Mutating a nanobody against a YfbM family protein

The target is a YfbM family protein from unclassified Roseateles: MGLYASFRPIDEDTAQSLRDDPEAIERLYDEEEEIEDPADLGIVDVDKAWHGLHFLLSAIAEAAGAGEDAPLAQAVLGGDPVSEDEDVRVLDAAKVREIADALATITEDQLRQAFDPEAMAAADIYPDIWVRDGEEALDYLLHYFPALAGFYRATAASGRGALLSIG

The starting binder is a 121-residue nanobody: QVQLVESGGGLVQAGDSLRLSCAASGLRFRLSTLGWFRQAPGREREFVASISMLGKTNYGTDSVKGRFAISRDNAKNTMYLQMNSLKPEDTAVYYCAARDMASVLGNFQYWGQGTQVTVSS

Structure prediction before any mutation:
Amino acid sequence: MGLYASFRPIDEDTAQSLRDDPEAIERLYDEEEEIEDPADLGIVDVDKAWHGLHFLLSAIAEAAGAGEDAPLAQAVLGGDPVSEDEDVRVLDAAKVREIADALATITEDQLRQAFDPEAMAAADIYPDIWVRDGEEALDYLLHYFPALAGFYRATAASGRGALLSIG
Amino acid sequence: QVQLVESGGGLVQAGDSLRLSCAASGLRFRLSTLGWFRQAPGREREFVASISMLGKTNYGTDSVKGRFAISRDNAKNTMYLQMNSLKPEDTAVYYCAARDMASVLGNFQYWGQGTQVTVSS
């Protein structure tokens, strides 16, 4: 029905396994199914907010003179692909720490200033609700930003990398 | 490495139809905005049509709208442009283009090599 983004902490061994063996992702998901509450594994889901959050963070990075490689621009859609056929990407622990530090500086006012429904519609930002819903769409993004920032903070504190998936 | 390869061009008579195809690899196809552009000799490259990941279509001019139809097949990583009622003024090199979902600037990042469409009077 829709496209949802989830964020999973992973240790270096798991990250290497995913890079070396496309089948490793299935083992990771099998292990997750044995746990009743994904939050116990540190997994965060930001619903359909991922593309809008990416737009806001990229705009903030651009306003600060940074490019597409800036940590803020990598928070949602960064990382190295596990395979070309899947929307699954991996960040190492060092990059997770950089992103966590960058997200910790972001204020609600910055997010509000970056919100631009017309620009978001022109860039085909999923799910194309920005002009239609206006302030309600902004409130939706603001609702999920703490979950995204919290994921990075906790994952960085544990010294782990991250697996980013959209699906 | 992103690759976009056009096919389906050729020489046709005014009033004929052609279907162009664009085969894509190396990008997240179902999460990309895809487009067609064209360039006639001595003219600037012109937007023809685009289709978003949600299937929303846009067309460049009223003359193209109603005669051309853009579509996508995510299972085959292929985009199409159906061109009906072709006119000599449609003669151009047609380029497929793609914009990755990470781009927030609205510009197409990836381009094919183009396929020639020539419409005789």

The site includes a helical stretch of the target bearing Trp50, His51, His54, Phe55 and Ser58, a segment from Ala123 to Asp128 with two aspartates, and a charged patch around Asp87 and Arg89. The nanobody's CDR3 loop meets the first two, CDR2 lies along the aspartate segment, and CDR1 reaches the charged patch. Numbering is sequential along each chain, not an antibody scheme.

Nothing here has been measured: all structures and binding outcomes are predictions. Each mutant is made from the running best, initially the starting design.

Q: Will the target be bound less tightly after Val104Gln in CDR3?

A: Yes, far less tightly, by prediction. Valine rests against the target's Phe55 and Ser58, whereas the mutant cannot be placed reliably on the target. Glutamine may be too long and polar for this spot beside an aromatic ring. Valine stays.

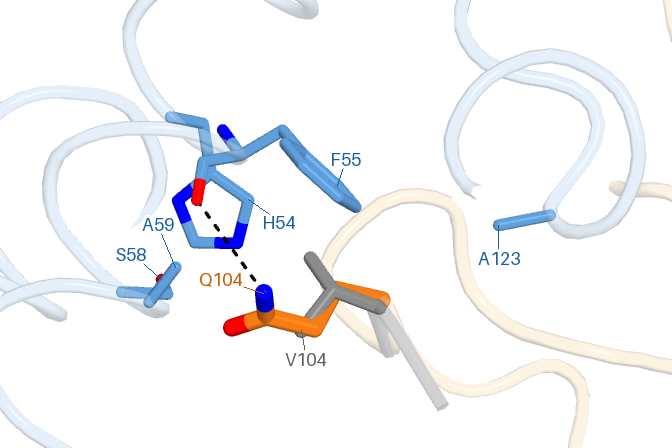
Val104Gln, with the old side chain in gray, the new one in orange and target residues, including Phe55 and Ser58, in blue. Dashes in these pictures mark polar contacts in a single prediction; a bond that most other predictions lack is treated as absent in the text.

Q: True or false: Arg30Phe and Leu31Asp in CDR1, with Arg99Gln in CDR3, make a weaker binder.

A: True, predicted binding is far weaker, and no trustworthy complex emerges. Glutamine cannot keep Arg99's salt bridge to target Asp124, and Asp31 puts an acid where leucine touched target Asp87. Arg30 only grazed the surface. Either of those electrostatic changes could hurt, but the three mutations are not separated, and all are dropped.

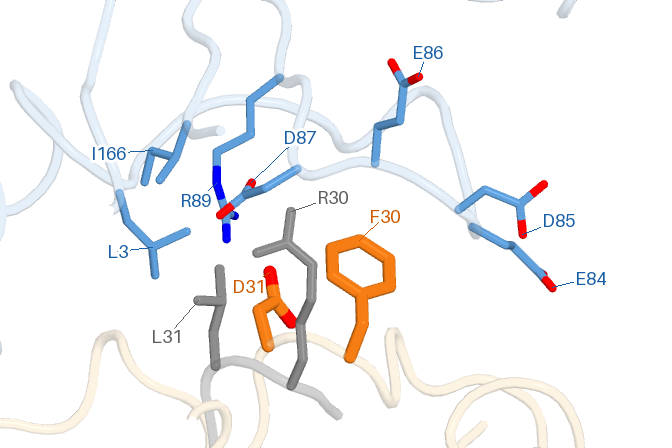
Arg30Phe and Leu31Asp, with target Leu3, Asp87, Arg89 and Ile166.

Q: Should the CDR2 mutant Ser52Lys bind worse than the running best?

A: No, it is expected to bind about the same. Lysine keeps serine's contact with target Asp124 and adds salt bridges to Asp124 and Asp128, while binder Arg99 loses its packing against target Ala123. Surface salt bridges often barely repay the cost of displacing water, which may apply here. Serine stays.

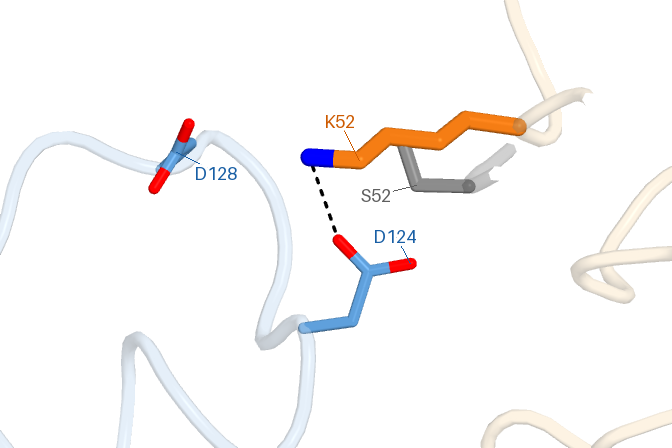
Ser52Lys, with target Asp124 and Asp128.

Q: Could Val104Lys give the binder a tighter hold?

A: No, the predicted hold is far looser, with no dependable binding arrangement. Like glutamine, lysine puts a long, polar side chain where compact valine met target Phe55 and Ser58, suggesting a similar mismatch. The starting design remains the running best.

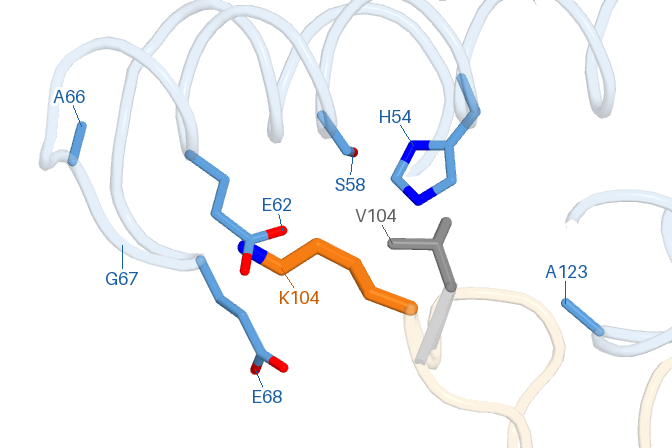
Val104Lys, with target His54, Ser58, Glu62 and Glu68.

Q: Is the Leu54Glu version, changed in CDR2, a better binder than the running best?

A: Yes, it is predicted to be better. Glutamate retains leucine's contacts with target Tyr126 and Pro127, then reaches Asp128 and hydrogen bonds to its backbone. Binder Lys56 also settles against Asp128. The backbone bond may explain how one acid can benefit from approaching another. Leu54Glu is carried forward.

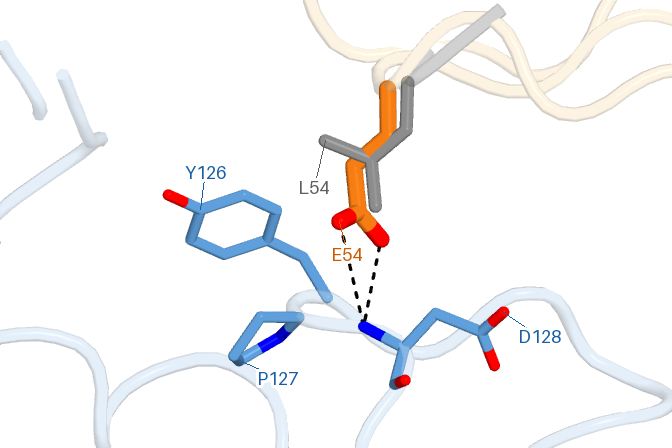
Leu54Glu, with target Tyr126, Pro127 and Asp128.

Q: Is this binder improved by Leu27Arg in CDR1, together with Arg99Gly and Val104Ala?

A: It appears not; computed binding worsens greatly. Leu27 only brushed target Glu86, while Arg27 brings positive charge near target Arg89. Gly99 gives up arginine's bonds to target Ala123 and Asp124. Ala104 reaches target Phe55 but no longer Ser58, and binder Met101 loses target Ile166. Any of these could contribute, and the set is discarded.

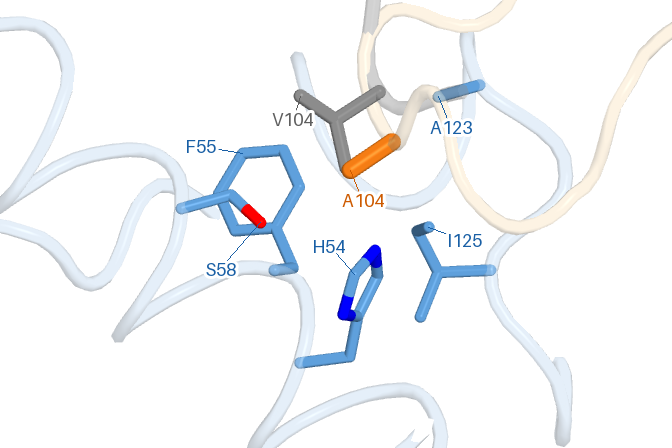
Val104Ala, with target His54, Phe55 and Ser58.

Q: Will the target be bound less tightly after Glu54Leu plus the CDR3 mutations Met101Leu and Leu105Val?

A: Yes, less tightly in the prediction. Restoring Leu54 removes the backbone bond to target Asp128. Leu101 keeps methionine's contacts with target Trp50 and Leu77 but trades packing against Ile166 for His51, while residue 105 stays peripheral. Undoing the earlier gain plausibly explains some of the decline. None of these is kept.

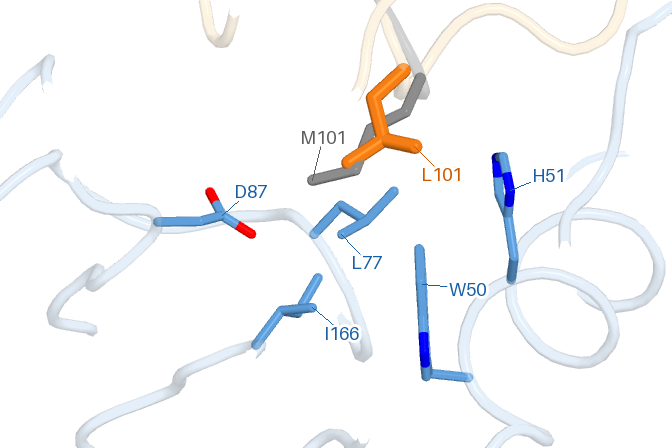
Met101Leu, with target Trp50, His51, Leu77 and Ile166.

Q: True or false: Glu54Phe makes the nanobody a weaker binder.

A: True, it is modelled as far weaker. Phenylalanine lies against target Asp124 and Tyr126, abandoning Pro127 and Asp128. Its ring cannot replace glutamate's hydrogen bond, and its bulk may sit poorly beside Asp124. Glutamate stays.

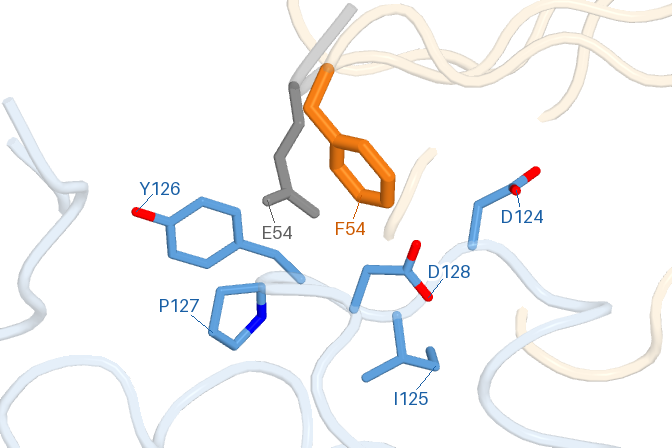
Glu54Phe, with target residues Asp124 through Asp128.

Q: Should the Leu31Ile mutant bind worse than the running best?

A: Yes, it is expected to be worse. In the running best, Leu31 touches the target's hydrophobic Ile166; isoleucine meets charged Asp87 instead. Binder Arg99 also loses its hydrogen bond to target Ala123. Branching closer to the backbone may alter the fit, though the contacts leave the cause uncertain. Leucine stays.

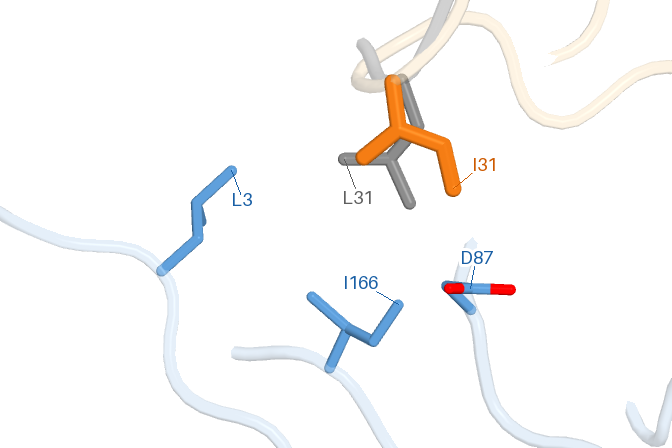
Leu31Ile, with target Leu3, Asp87 and Ile166.

Q: Could Ser52Asn, with Met101Ala and Ala102Ser in CDR3, give a tighter hold?

A: Yes, a tighter hold is predicted. Asn52 adds a hydrogen bond to target Asp124. Ala101 sheds methionine's packing against target Trp50, Leu77 and Ile166, but the backbones of binder residues 101 and 102 still bond to target His51 and His54. Binder Arg28 gains a hydrogen bond to the backbone of target Leu77. The new bonds may outweigh the lost packing, although no single mutation can be credited. All three are carried forward.

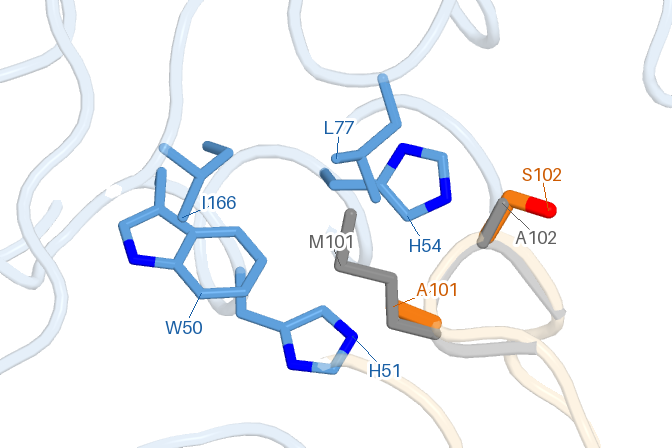
Met101Ala and Ala102Ser, with target Trp50, His51, His54 and Leu77.

Q: Is the Arg99Glu version a better binder than the running best?

A: No, it is computed to be poorer. Arginine hydrogen bonds to the backbone of target Ala123 and forms a salt bridge with Asp124. Glutamate loses both and sets a negative charge near Asp124, probably turning attraction into repulsion. Arginine stays.

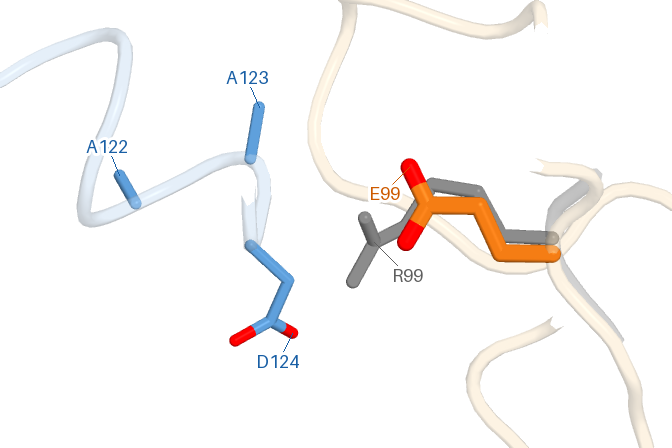
Arg99Glu, with target Ala122, Ala123 and Asp124.

Q: Is this binder improved by Gly26Asp, Arg28Lys and Leu31Arg, all in CDR1?

A: It appears not; predicted binding worsens. Asp26 finds no lasting partner. Lys28 bonds to the target backbone at Ser83 and Glu86 instead of Leu77. Arg31 leaves target Ile166 for a salt bridge with Asp87, close to the like charge of Arg89. Binder Asn52 also loses its hydrogen bond to target Asp124. The new contacts apparently fail to compensate, and the set is dropped.

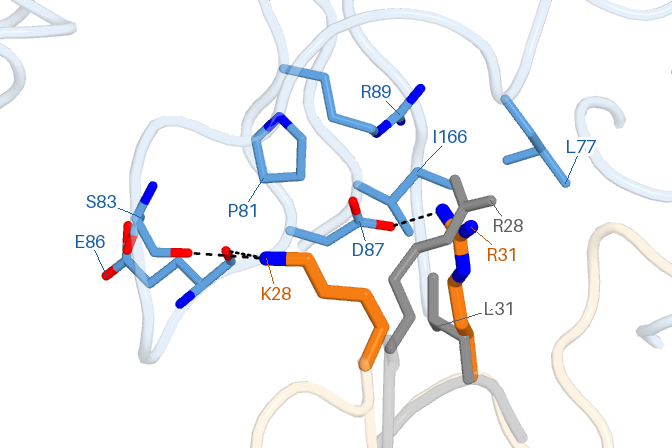
Arg28Lys and Leu31Arg, with target Leu77, Ser83, Glu86, Asp87 and Arg89.

Q: Will the target be bound less tightly after Val104Thr?

A: No, about equally tightly, by prediction. Threonine keeps the contact with target Phe55, though not Ser58. It has nearly valine's shape, suggesting that some polarity is acceptable here if the side chain is compact. Valine is retained.

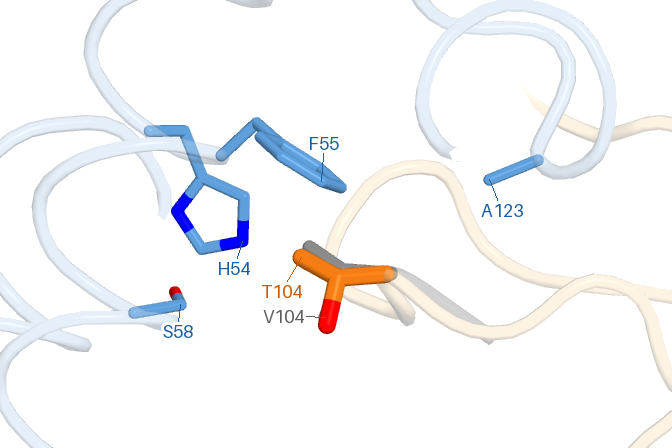
Val104Thr, with target His54, Phe55 and Ser58.

Q: True or false: Ser102His makes a weaker binder.

A: False; modelled binding barely shifts. Histidine packs against target His54 and Glu68 in place of Leu77. Its backbone keeps the hydrogen bond to His54, which may matter more than the side chain does. Serine stays.

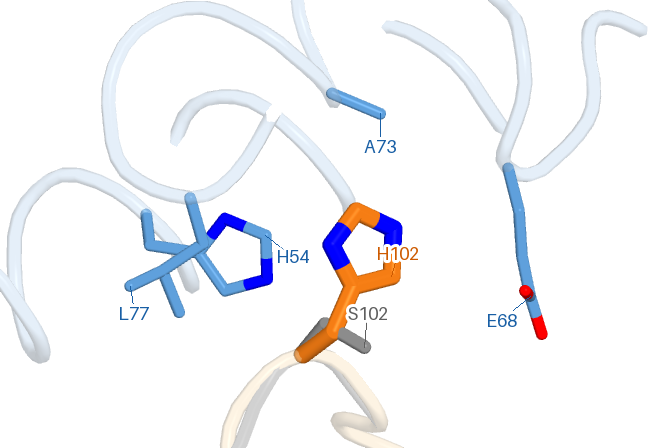
Ser102His, with target His54, Glu68, Ala73 and Leu77.

Q: Should the CDR1 mutant Ser32Ala bind worse than the running best?

A: No, similar binding is expected. Neither serine nor alanine makes a persistent contact with the target, so there is probably little to lose. Ser32Ala is not adopted.

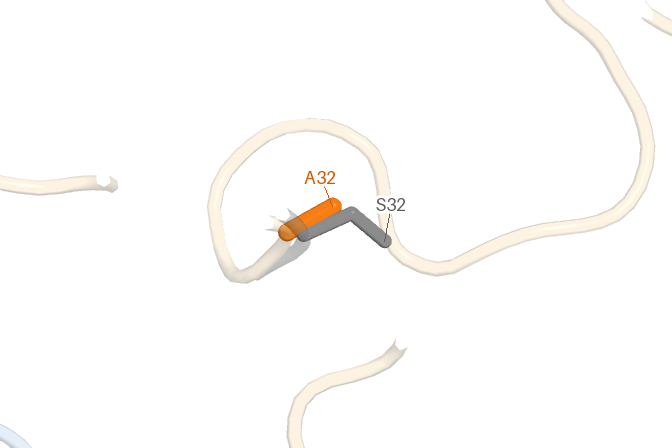
Ser32Ala, with no target residue close enough to be drawn.

Q: Could Asn107Thr in CDR3 give the binder a tighter hold?

A: No, the predicted hold stays similar. Neither side chain engages the target consistently. Elsewhere, binder Leu31 picks up target Trp50 and binder Arg99 loses its hydrogen bond to target Ala123, with no evident net effect. Asparagine stays.

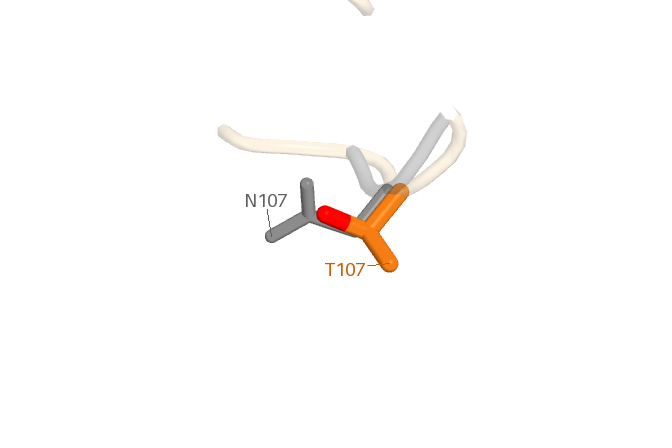
Asn107Thr, with no target residue near enough to show.

The overall best carries Ser52Asn, Leu54Glu, Met101Ala and Ala102Ser. It has a confidently modelled interface and is predicted to bind far better than the starting design.

Its sequence is: QVQLVESGGGLVQAGDSLRLSCAASGLRFRLSTLGWFRQAPGREREFVASINMEGKTNYGTDSVKGRFAISRDNAKNTMYLQMNSLKPEDTAVYYCAARDASSVLGNFQYWGQGTQVTVSS

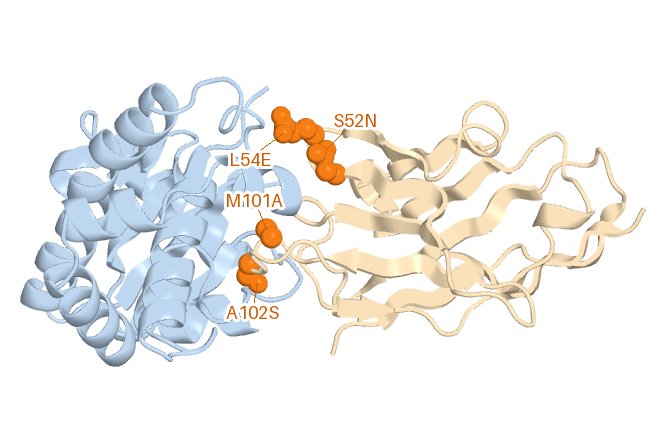
The whole final complex, with the target in pale blue, the binder in pale orange and the side chains that differ from the start as orange spheres.

What does this target want from a binder? Along its Ala123 to Asp128 segment, the predictions favor well-placed polar partners. Binder Arg99, Thr33 and Asn52 converge on target Asp124, while binder Glu54 bonds to the backbone of target Asp128 and binder Lys56 pairs with its charge. Reversing the charge at 99 is disfavored, as is leucine or especially phenylalanine at 54. Extra positive charge at 52 brings no clear gain.

Against target Phe55, the predictions favor a compact, branched residue at binder position 104, valine or threonine, and strongly disfavor glutamine and lysine. Binder positions 101 and 102 hold target His51 and His54 through their backbones. Alanine suffices at 101 alongside its companion mutations, and 102 accepts serine or histidine.

In CDR1, the predictions favor keeping Leu31 against target Ile166 and, less certainly, Arg28 against target Leu77. Even the conservative change to isoleucine at 31 is one to avoid.